How can a small helical protein grip a surface where nonpolar side chains lie among arginines, a histidine and exposed backbone groups? It has to cover the greasy patches without leaving polar groups buried and unpaired. That is the problem posed by this site on an ester cyclase from Pseudomonadota.

Target sequence: MRALDIIQRLHDLWNSGAIADIPLVYSPSFVAHMPKGWAQSTFEGHAGARAMLLRIRTAFPDWREEILDTIETANKVVTRYRSSGINTGPLDDVLPTGRKIVVEEISIYRVADGLVQEQWCLVDDLAFARQLGLLQ

Starting minibinder, 71 residues long: ESEREKYIKKSLRESIAFLEELLDQAEERLEDLEDGDGGDDGEREAAAQRRHIRFLRINLRQTQQALEKLD

This is the structural model for those sequences.
Amino acid sequence: MRALDIIQRLHDLWNSGAIADIPLVYSPSFVAHMPKGWAQSTFEGHAGARAMLLRIRTAFPDWREEILDTIETANKVVTRYRSSGINTGPLDDVLPTGRKIVVEEISIYRVADGLVQEQWCLVDDLAFARQLGLLQ
Amino acid sequence: ESEREKYIKKSLRESIAFLEELLDQAEERLEDLEDGDGGDDGEREAAAQRRHIRFLRINLRQTQQALEKLD
């Protein structure tokens, strides 16, 4: 299976929210480096993947990721994708705002043994916070 | 039983326990929201909590079914 196919499964997982698929996509040794605007930005293993997914799906039950561009190497995949959702649930300690967000993200994934081993995610945290009405 | 199958089963069992705990907490929070008089904000929050509970229940069922298929 190509690294690109694994990353497509990853984005499908984020679009479905199906927690049962986590061990099919993520390594037990997975490490995520999420944007620094997150209260916790480092996550590990399947428990970490579960926590990341639920954080987003709680705040944005309609969360969607649309791949806009992909770069594949032998052991890494980079995706640029558009993420969107309406904030109808709590995000950490923040009450739902009812606002829609649309942001672009870039993630670098390291893939080995048919599983995602590591992720580095960057997003414009300022744009995200402004769209939610949390900044002036 | 392969090593891959072992860690998948372990992950599914952990996910079930996690979802059960979250569902209990979410149902307690919904009870608090329904007992309170939060006005329009409280009603919107309760509706969001009900959608969250449905999401957790669906995921719990799907995760249990996935584990059963491996056993």

All structures and binding outcomes here are computer predictions, not measurements. The binder meets the target with two helices, and each variant is made from the running best and compared with it.

## Variant 1

Q: What follows from mutating binder Ser15 to Tyr in the first helix?

A: The mutation is computed to be strongly unfavorable. Serine hydrogen-bonds to target Arg50, whereas the tyrosine variant cannot be placed reliably on the target. The ring probably needs more room than this spot offers, and Ser15 stays.

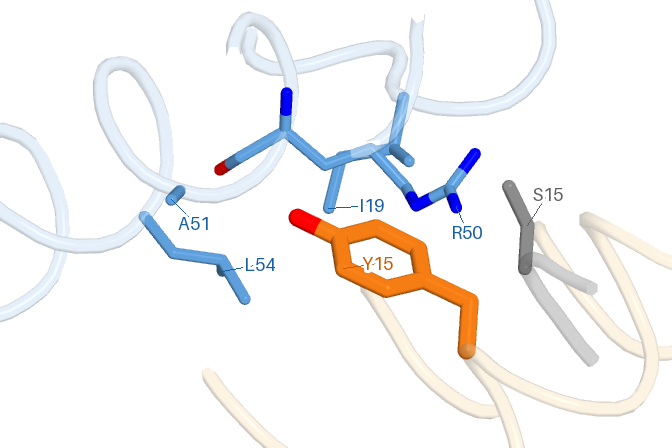
Ser15 to Tyr, with the old side chain gray, the new one orange, and target Ile19, Arg50, Ala51 and Leu54 blue. Throughout, dashed lines are the polar contacts of just the one model drawn; the text goes by what most predictions agree on, which may be fewer bonds.

## Variant 2

Q: How does Ser11 to Thr, in the binder's first helix, fare?

A: It is computed to be unfavorable and is dropped. Both residues touch target Pro23 and His46 and hydrogen-bond to the histidine, so the contacts do not explain the difference. Threonine's extra methyl may crowd the site or suit the helix less well.

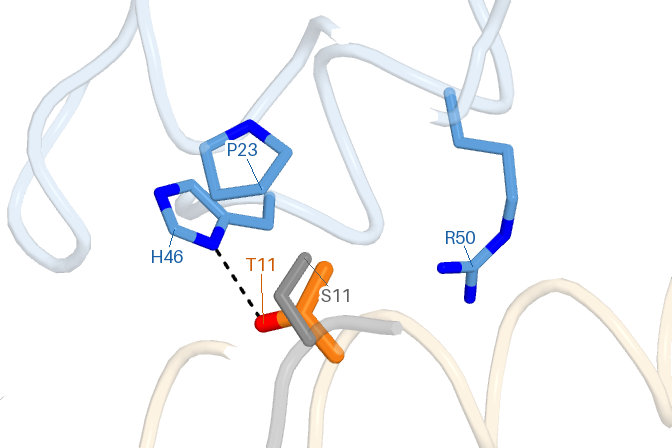
Ser11 to Thr beside target Pro23, His46 and Arg50.

## Variant 3

Q: What happens with binder Asp35 to Gly in the first helix and Ala48 to Asn in the second?

A: The pair is computed to be favorable and enters the running best. Alanine only grazes target Thr88 and Gly89, while the longer, polar asparagine hydrogen-bonds to the Thr88 backbone. Position 35 has no lasting target contact either way. The new bond may help, but neither mutation is tested alone.

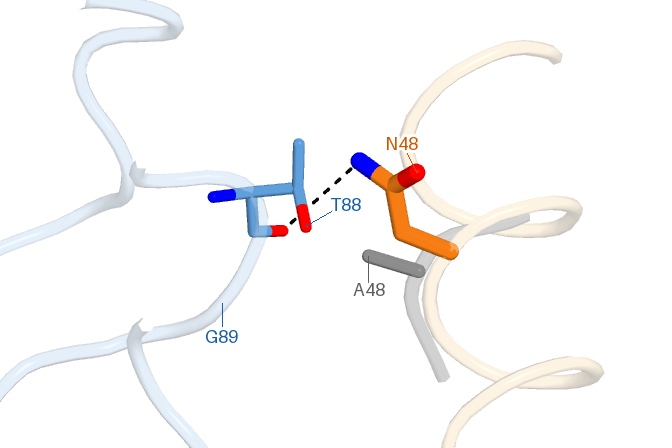
Ala48 to Asn beside target Thr88 and Gly89.

## Variant 4

Q: What comes of Phe55 to Leu with Asn59 to Thr, both in the binder's second helix?

A: Together they are computed to be strongly unfavorable, and neither is kept. Phe55 lies against target Gly17, Leu54 and Arg57, while Asn59 hydrogen-bonds to the backbone of target Gly17 and Ile19. The variant has no dependable bound arrangement, perhaps because it lacks the broad ring, the amide's reach, or both.

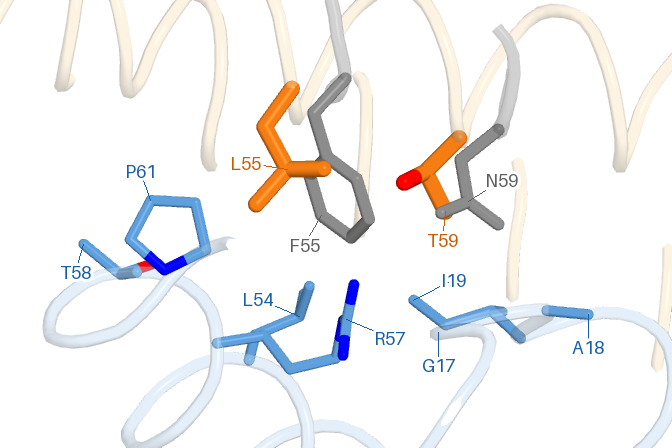
Phe55 to Leu and Asn59 to Thr near target Gly17, Ile19, Leu54 and Arg57.

## Variant 5

Q: How do Arg4 to Gln and Tyr7 to Phe fare together in the binder's first helix?

A: This combination is computed to be unfavorable and is set aside. Position 4 loses its faint contact with target Leu24 and Leu115. Without its hydroxyl, ring 7 still meets target Pro28 but leaves His46. The cost cannot be assigned to either mutation.

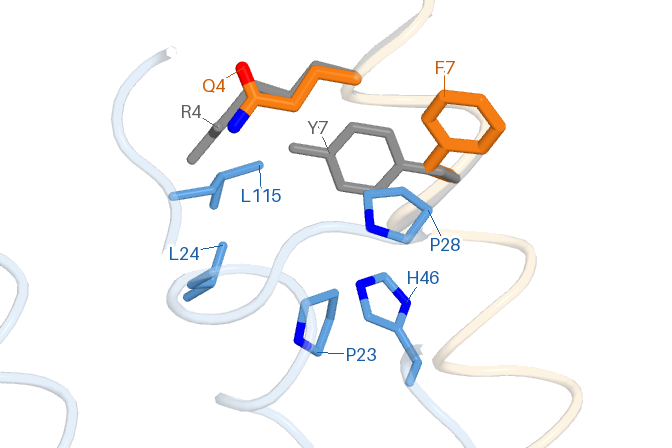
Arg4 to Gln and Tyr7 to Phe near target Leu24, Pro28, His46 and Leu115.

## Variant 6

Q: What is the effect of binder Ile8 to Trp in the first helix?

A: The effect is computed to be unfavorable, so Ile8 remains. Isoleucine rests on target Pro23; tryptophan also reaches Leu24, and binder Thr63 gains contact with target Ala20. Added contacts do not explain the decline, though the bulky indole may fit awkwardly.

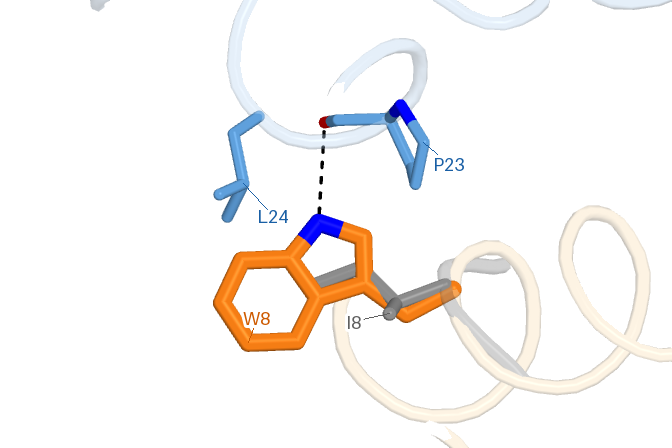
Ile8 to Trp beside target Pro23 and Leu24.

## Variant 7

Q: What does Leu22 to Ile do in the binder's first helix?

A: It is computed to be roughly neutral and is not adopted. Isoleucine sits more fully against target Leu54, and binder Glu14 gains a salt bridge to target Arg50. However, binder Phe55 loses contact with Leu54, so the changes may cancel.

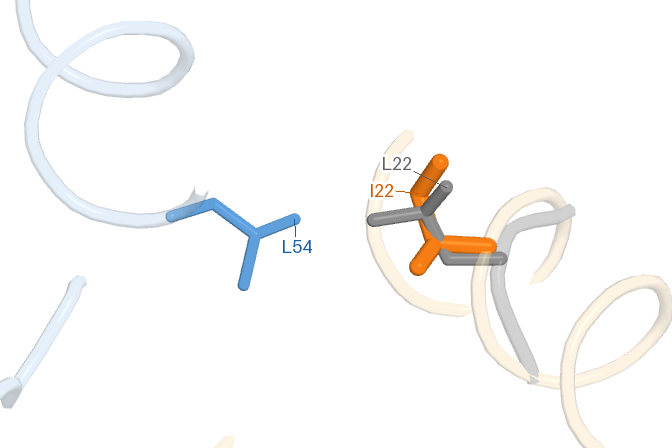
Leu22 to Ile beside target Leu54.

## Variant 8

Q: How does the binder respond to His52 to Pro in its second helix?

A: Proline is computed to be strongly unfavorable, and histidine stays. His52 leans on target Thr58, while the variant yields no trustworthy complex. Proline lacks the backbone NH that helical hydrogen bonding needs, so it plausibly distorts the helix.

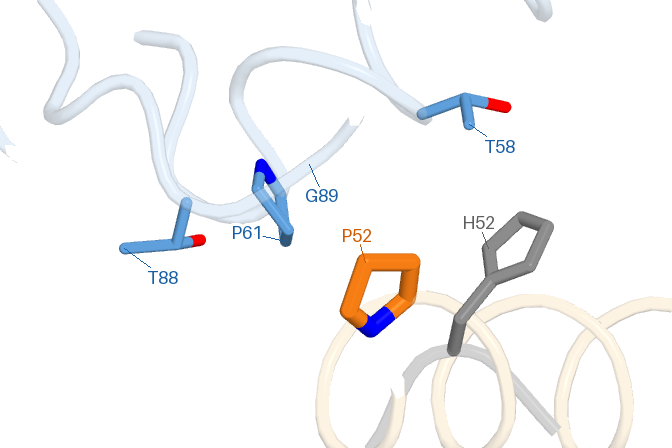
His52 to Pro near target Thr58, Pro61, Thr88 and Gly89.

## Variant 9

Q: What results from binder Leu12 to Tyr in the first helix?

A: Computed to be favorable, this variant becomes the running best. Leucine touches only target Ala20. Tyrosine keeps that contact, hydrogen-bonds to the Ala20 backbone and extends to target Pro23. A ring bearing a donor seems to suit this mix of nonpolar side chains and exposed backbone. Elsewhere, binder Leu22 settles on target Leu54, while binder Asn48 loses its hydrogen bond.

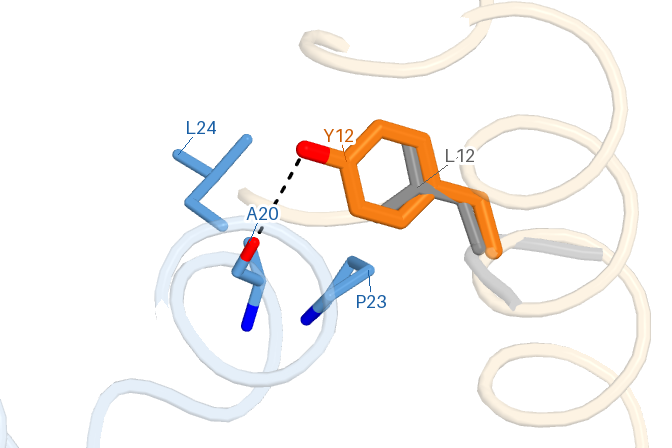
Leu12 to Tyr beside target Ala20, Pro23 and Leu24.

## Variant 10

Q: What about Tyr7 to Glu in the binder's first helix?

A: Predicted binding is about the same, and Tyr7 is retained. Glutamate keeps contact with target Pro28 but not His46, while binder Asn48 regains its bond to the target Thr88 backbone. An aromatic ring at position 7 appears dispensable.

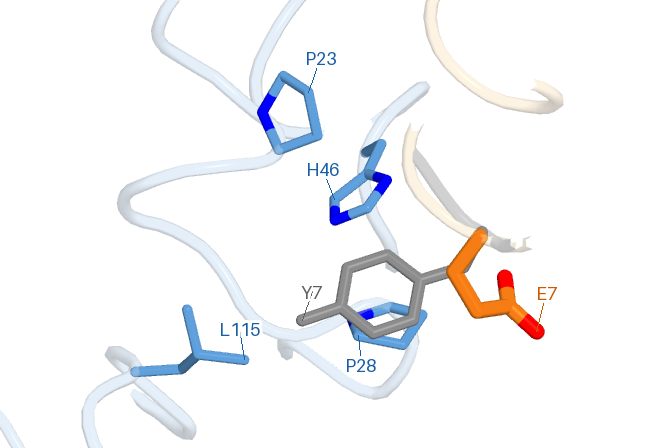
Tyr7 to Glu near target Pro23, Pro28, His46 and Leu115.

## Variant 11

Q: How does binder Ser11 to Leu, in the first helix, compare with the running best?

A: It is computed to be strongly unfavorable and is discarded. Leucine still touches target Pro23 and His46 but cannot hydrogen-bond to the histidine, which binder Tyr7 now does. Binder Tyr12, Phe18 and Leu22 lose their packing with target Pro23, Arg50 and Leu54, respectively. Alongside the threonine result, this suggests that bulk here disturbs the helix's fit.

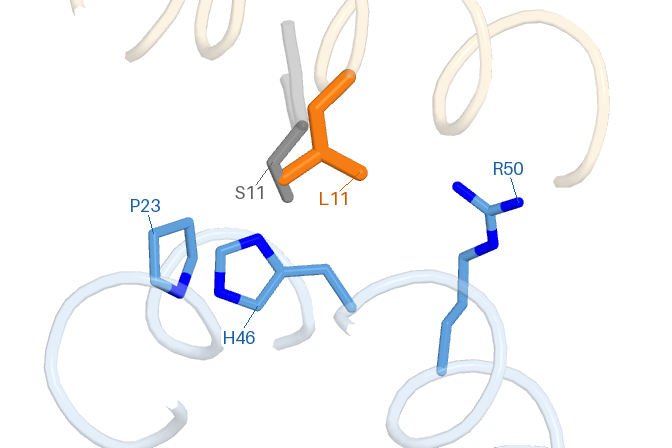
Ser11 to Leu beside target Pro23, His46 and Arg50.

## Variant 12

Q: What follows from Phe18 to Val in the binder's first helix?

A: Valine is computed to be favorable and is carried forward. Phenylalanine presses against target Arg50 and Leu54, which valine only brushes. Reduced contact does not itself explain the gain; the smaller residue may leave Arg50 more room to meet polar partners.

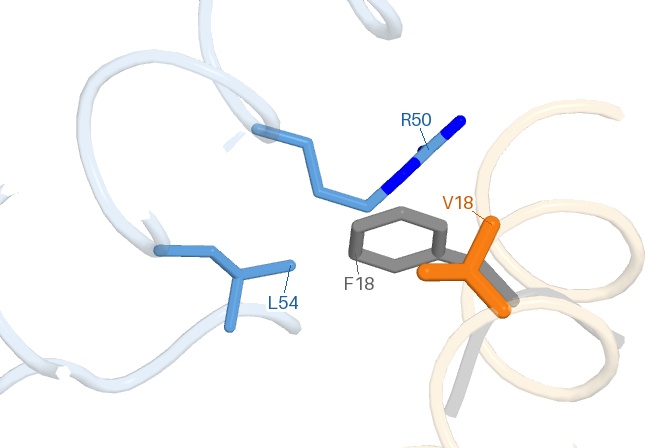
Phe18 to Val beside target Arg50 and Leu54.

## Variant 13

Q: What do Asn48 to Gln and Leu56 to Thr do in the binder's second helix?

A: They are computed to be strongly unfavorable, and both are dropped. Glutamine touches target Thr88 as asparagine does, while threonine gives up a light contact with target Leu54. Binder Ser11, Arg51 and Phe55 part from target Pro23, Pro61 and Gly17, respectively, although Ser11 regains a hydrogen bond to target His46. The interface seems to shift, through either mutation or both.

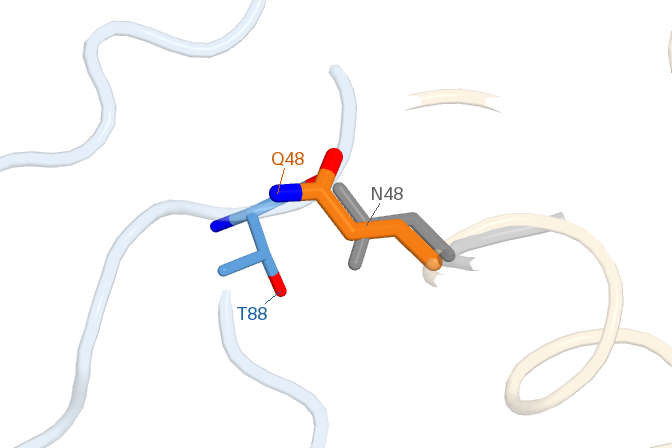
Asn48 to Gln beside target Thr88.

## Variant 14

Q: How does binder Ile8 to Phe in the first helix fare with Asn59 to Glu in the second?

A: The pairing is computed to be strongly unfavorable and is not kept. Phenylalanine adds contact with target Leu24. Glutamate touches target Ala18 and keeps the Ile19 backbone bond but loses the one to Gly17, possibly because a carboxylate cannot donate as an amide does. Among other shifts, binder Tyr12 loses its bond to target Ala20. Bulk at 8 and charge at 59 could both contribute.

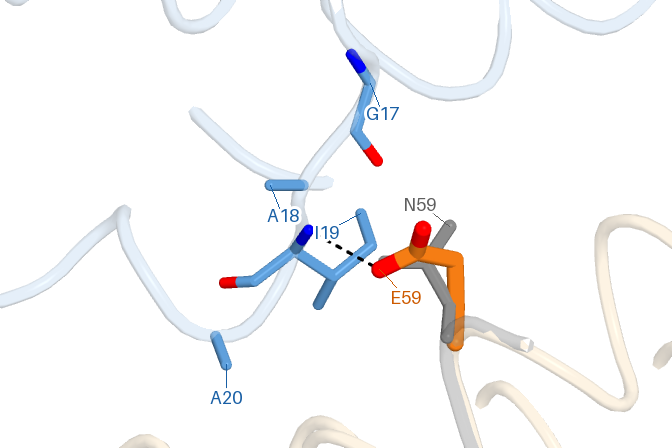
Asn59 to Glu near target Gly17, Ala18, Ile19 and Ala20.

## Variant 15

Q: What is the effect of binder Tyr7 to Trp in the first helix?

A: It is computed to be about neutral, so tyrosine stays. Tryptophan keeps target Pro28 and His46 and spreads onto Pro23 and Leu115. Since glutamate is also tolerated, contact area here seems to matter little.

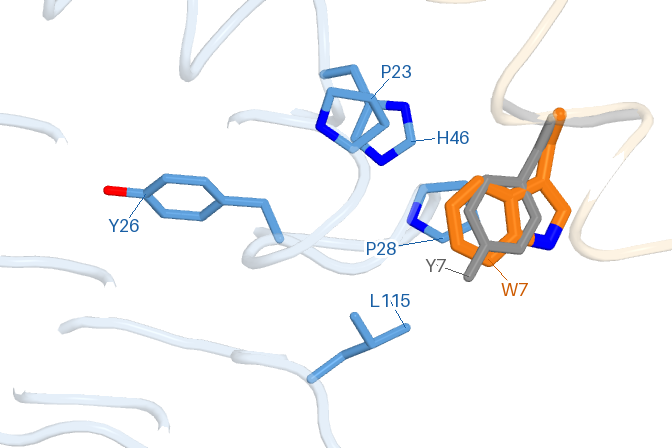
Tyr7 to Trp near target Pro23, Pro28, His46 and Leu115.

## Variant 16

Q: What comes of Tyr12 to Trp in the binder's first helix?

A: Little change is computed, and the running best stands. Like tyrosine, tryptophan covers target Ala20 and Pro23 and hydrogen-bonds to the Ala20 backbone; binder Ile8 also reaches target Leu24. Either donor-bearing ring appears to serve.

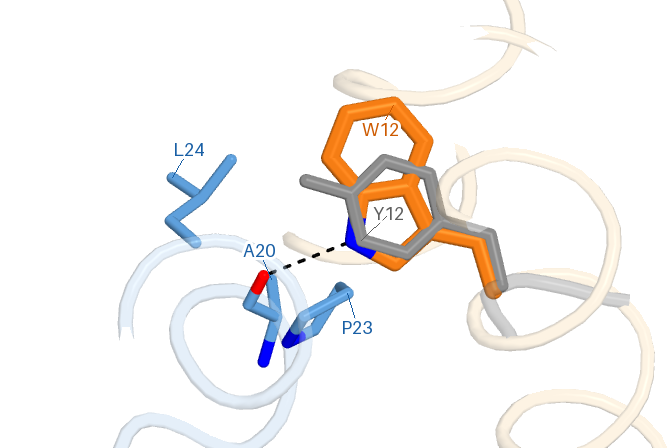
Tyr12 to Trp beside target Ala20, Pro23 and Leu24.

## What the target wants

The overall best carries Leu12 to Tyr, Phe18 to Val, Asp35 to Gly and Ala48 to Asn, and its predicted binding is far more favorable than the starting design's.

Final sequence: ESEREKYIKKSYRESIAVLEELLDQAEERLEDLEGGDGGDDGEREAANQRRHIRFLRINLRQTQQALEKLD

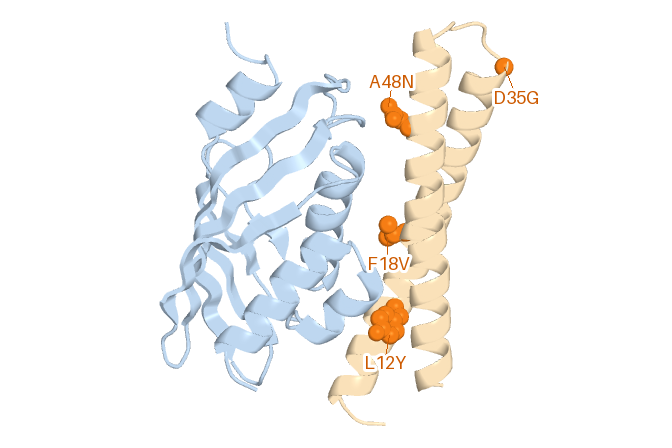
The final complex, with the target pale blue, the binder pale orange and the mutated side chains as orange spheres.

On the binder's first helix, the predictions favor an aromatic hydrogen-bond donor at 12, against target Ala20 and Pro23. They favor small serines at 11 and 15, facing target His46 and Arg50, and valine over phenylalanine at 18. In the modelled complex, binder Glu14 pairs with target Arg50, while binder Leu19 and Leu22 cover target Ile19 and Leu54. Position 7 accepts quite different side chains.

On the second helix, they favor keeping Phe55 against target Gly17 and Arg57, the Asn59 amide at the backbone of target Gly17 and Ile19, His52 on target Thr58, and Asn48 by target Thr88. The evidence for 48, 55 and 59 comes only from paired mutations.

The predictions argue against larger residues at binder positions 11 and 15, aromatic bulk at 8 and proline at 52. Extra contact alone is no assurance of better computed binding.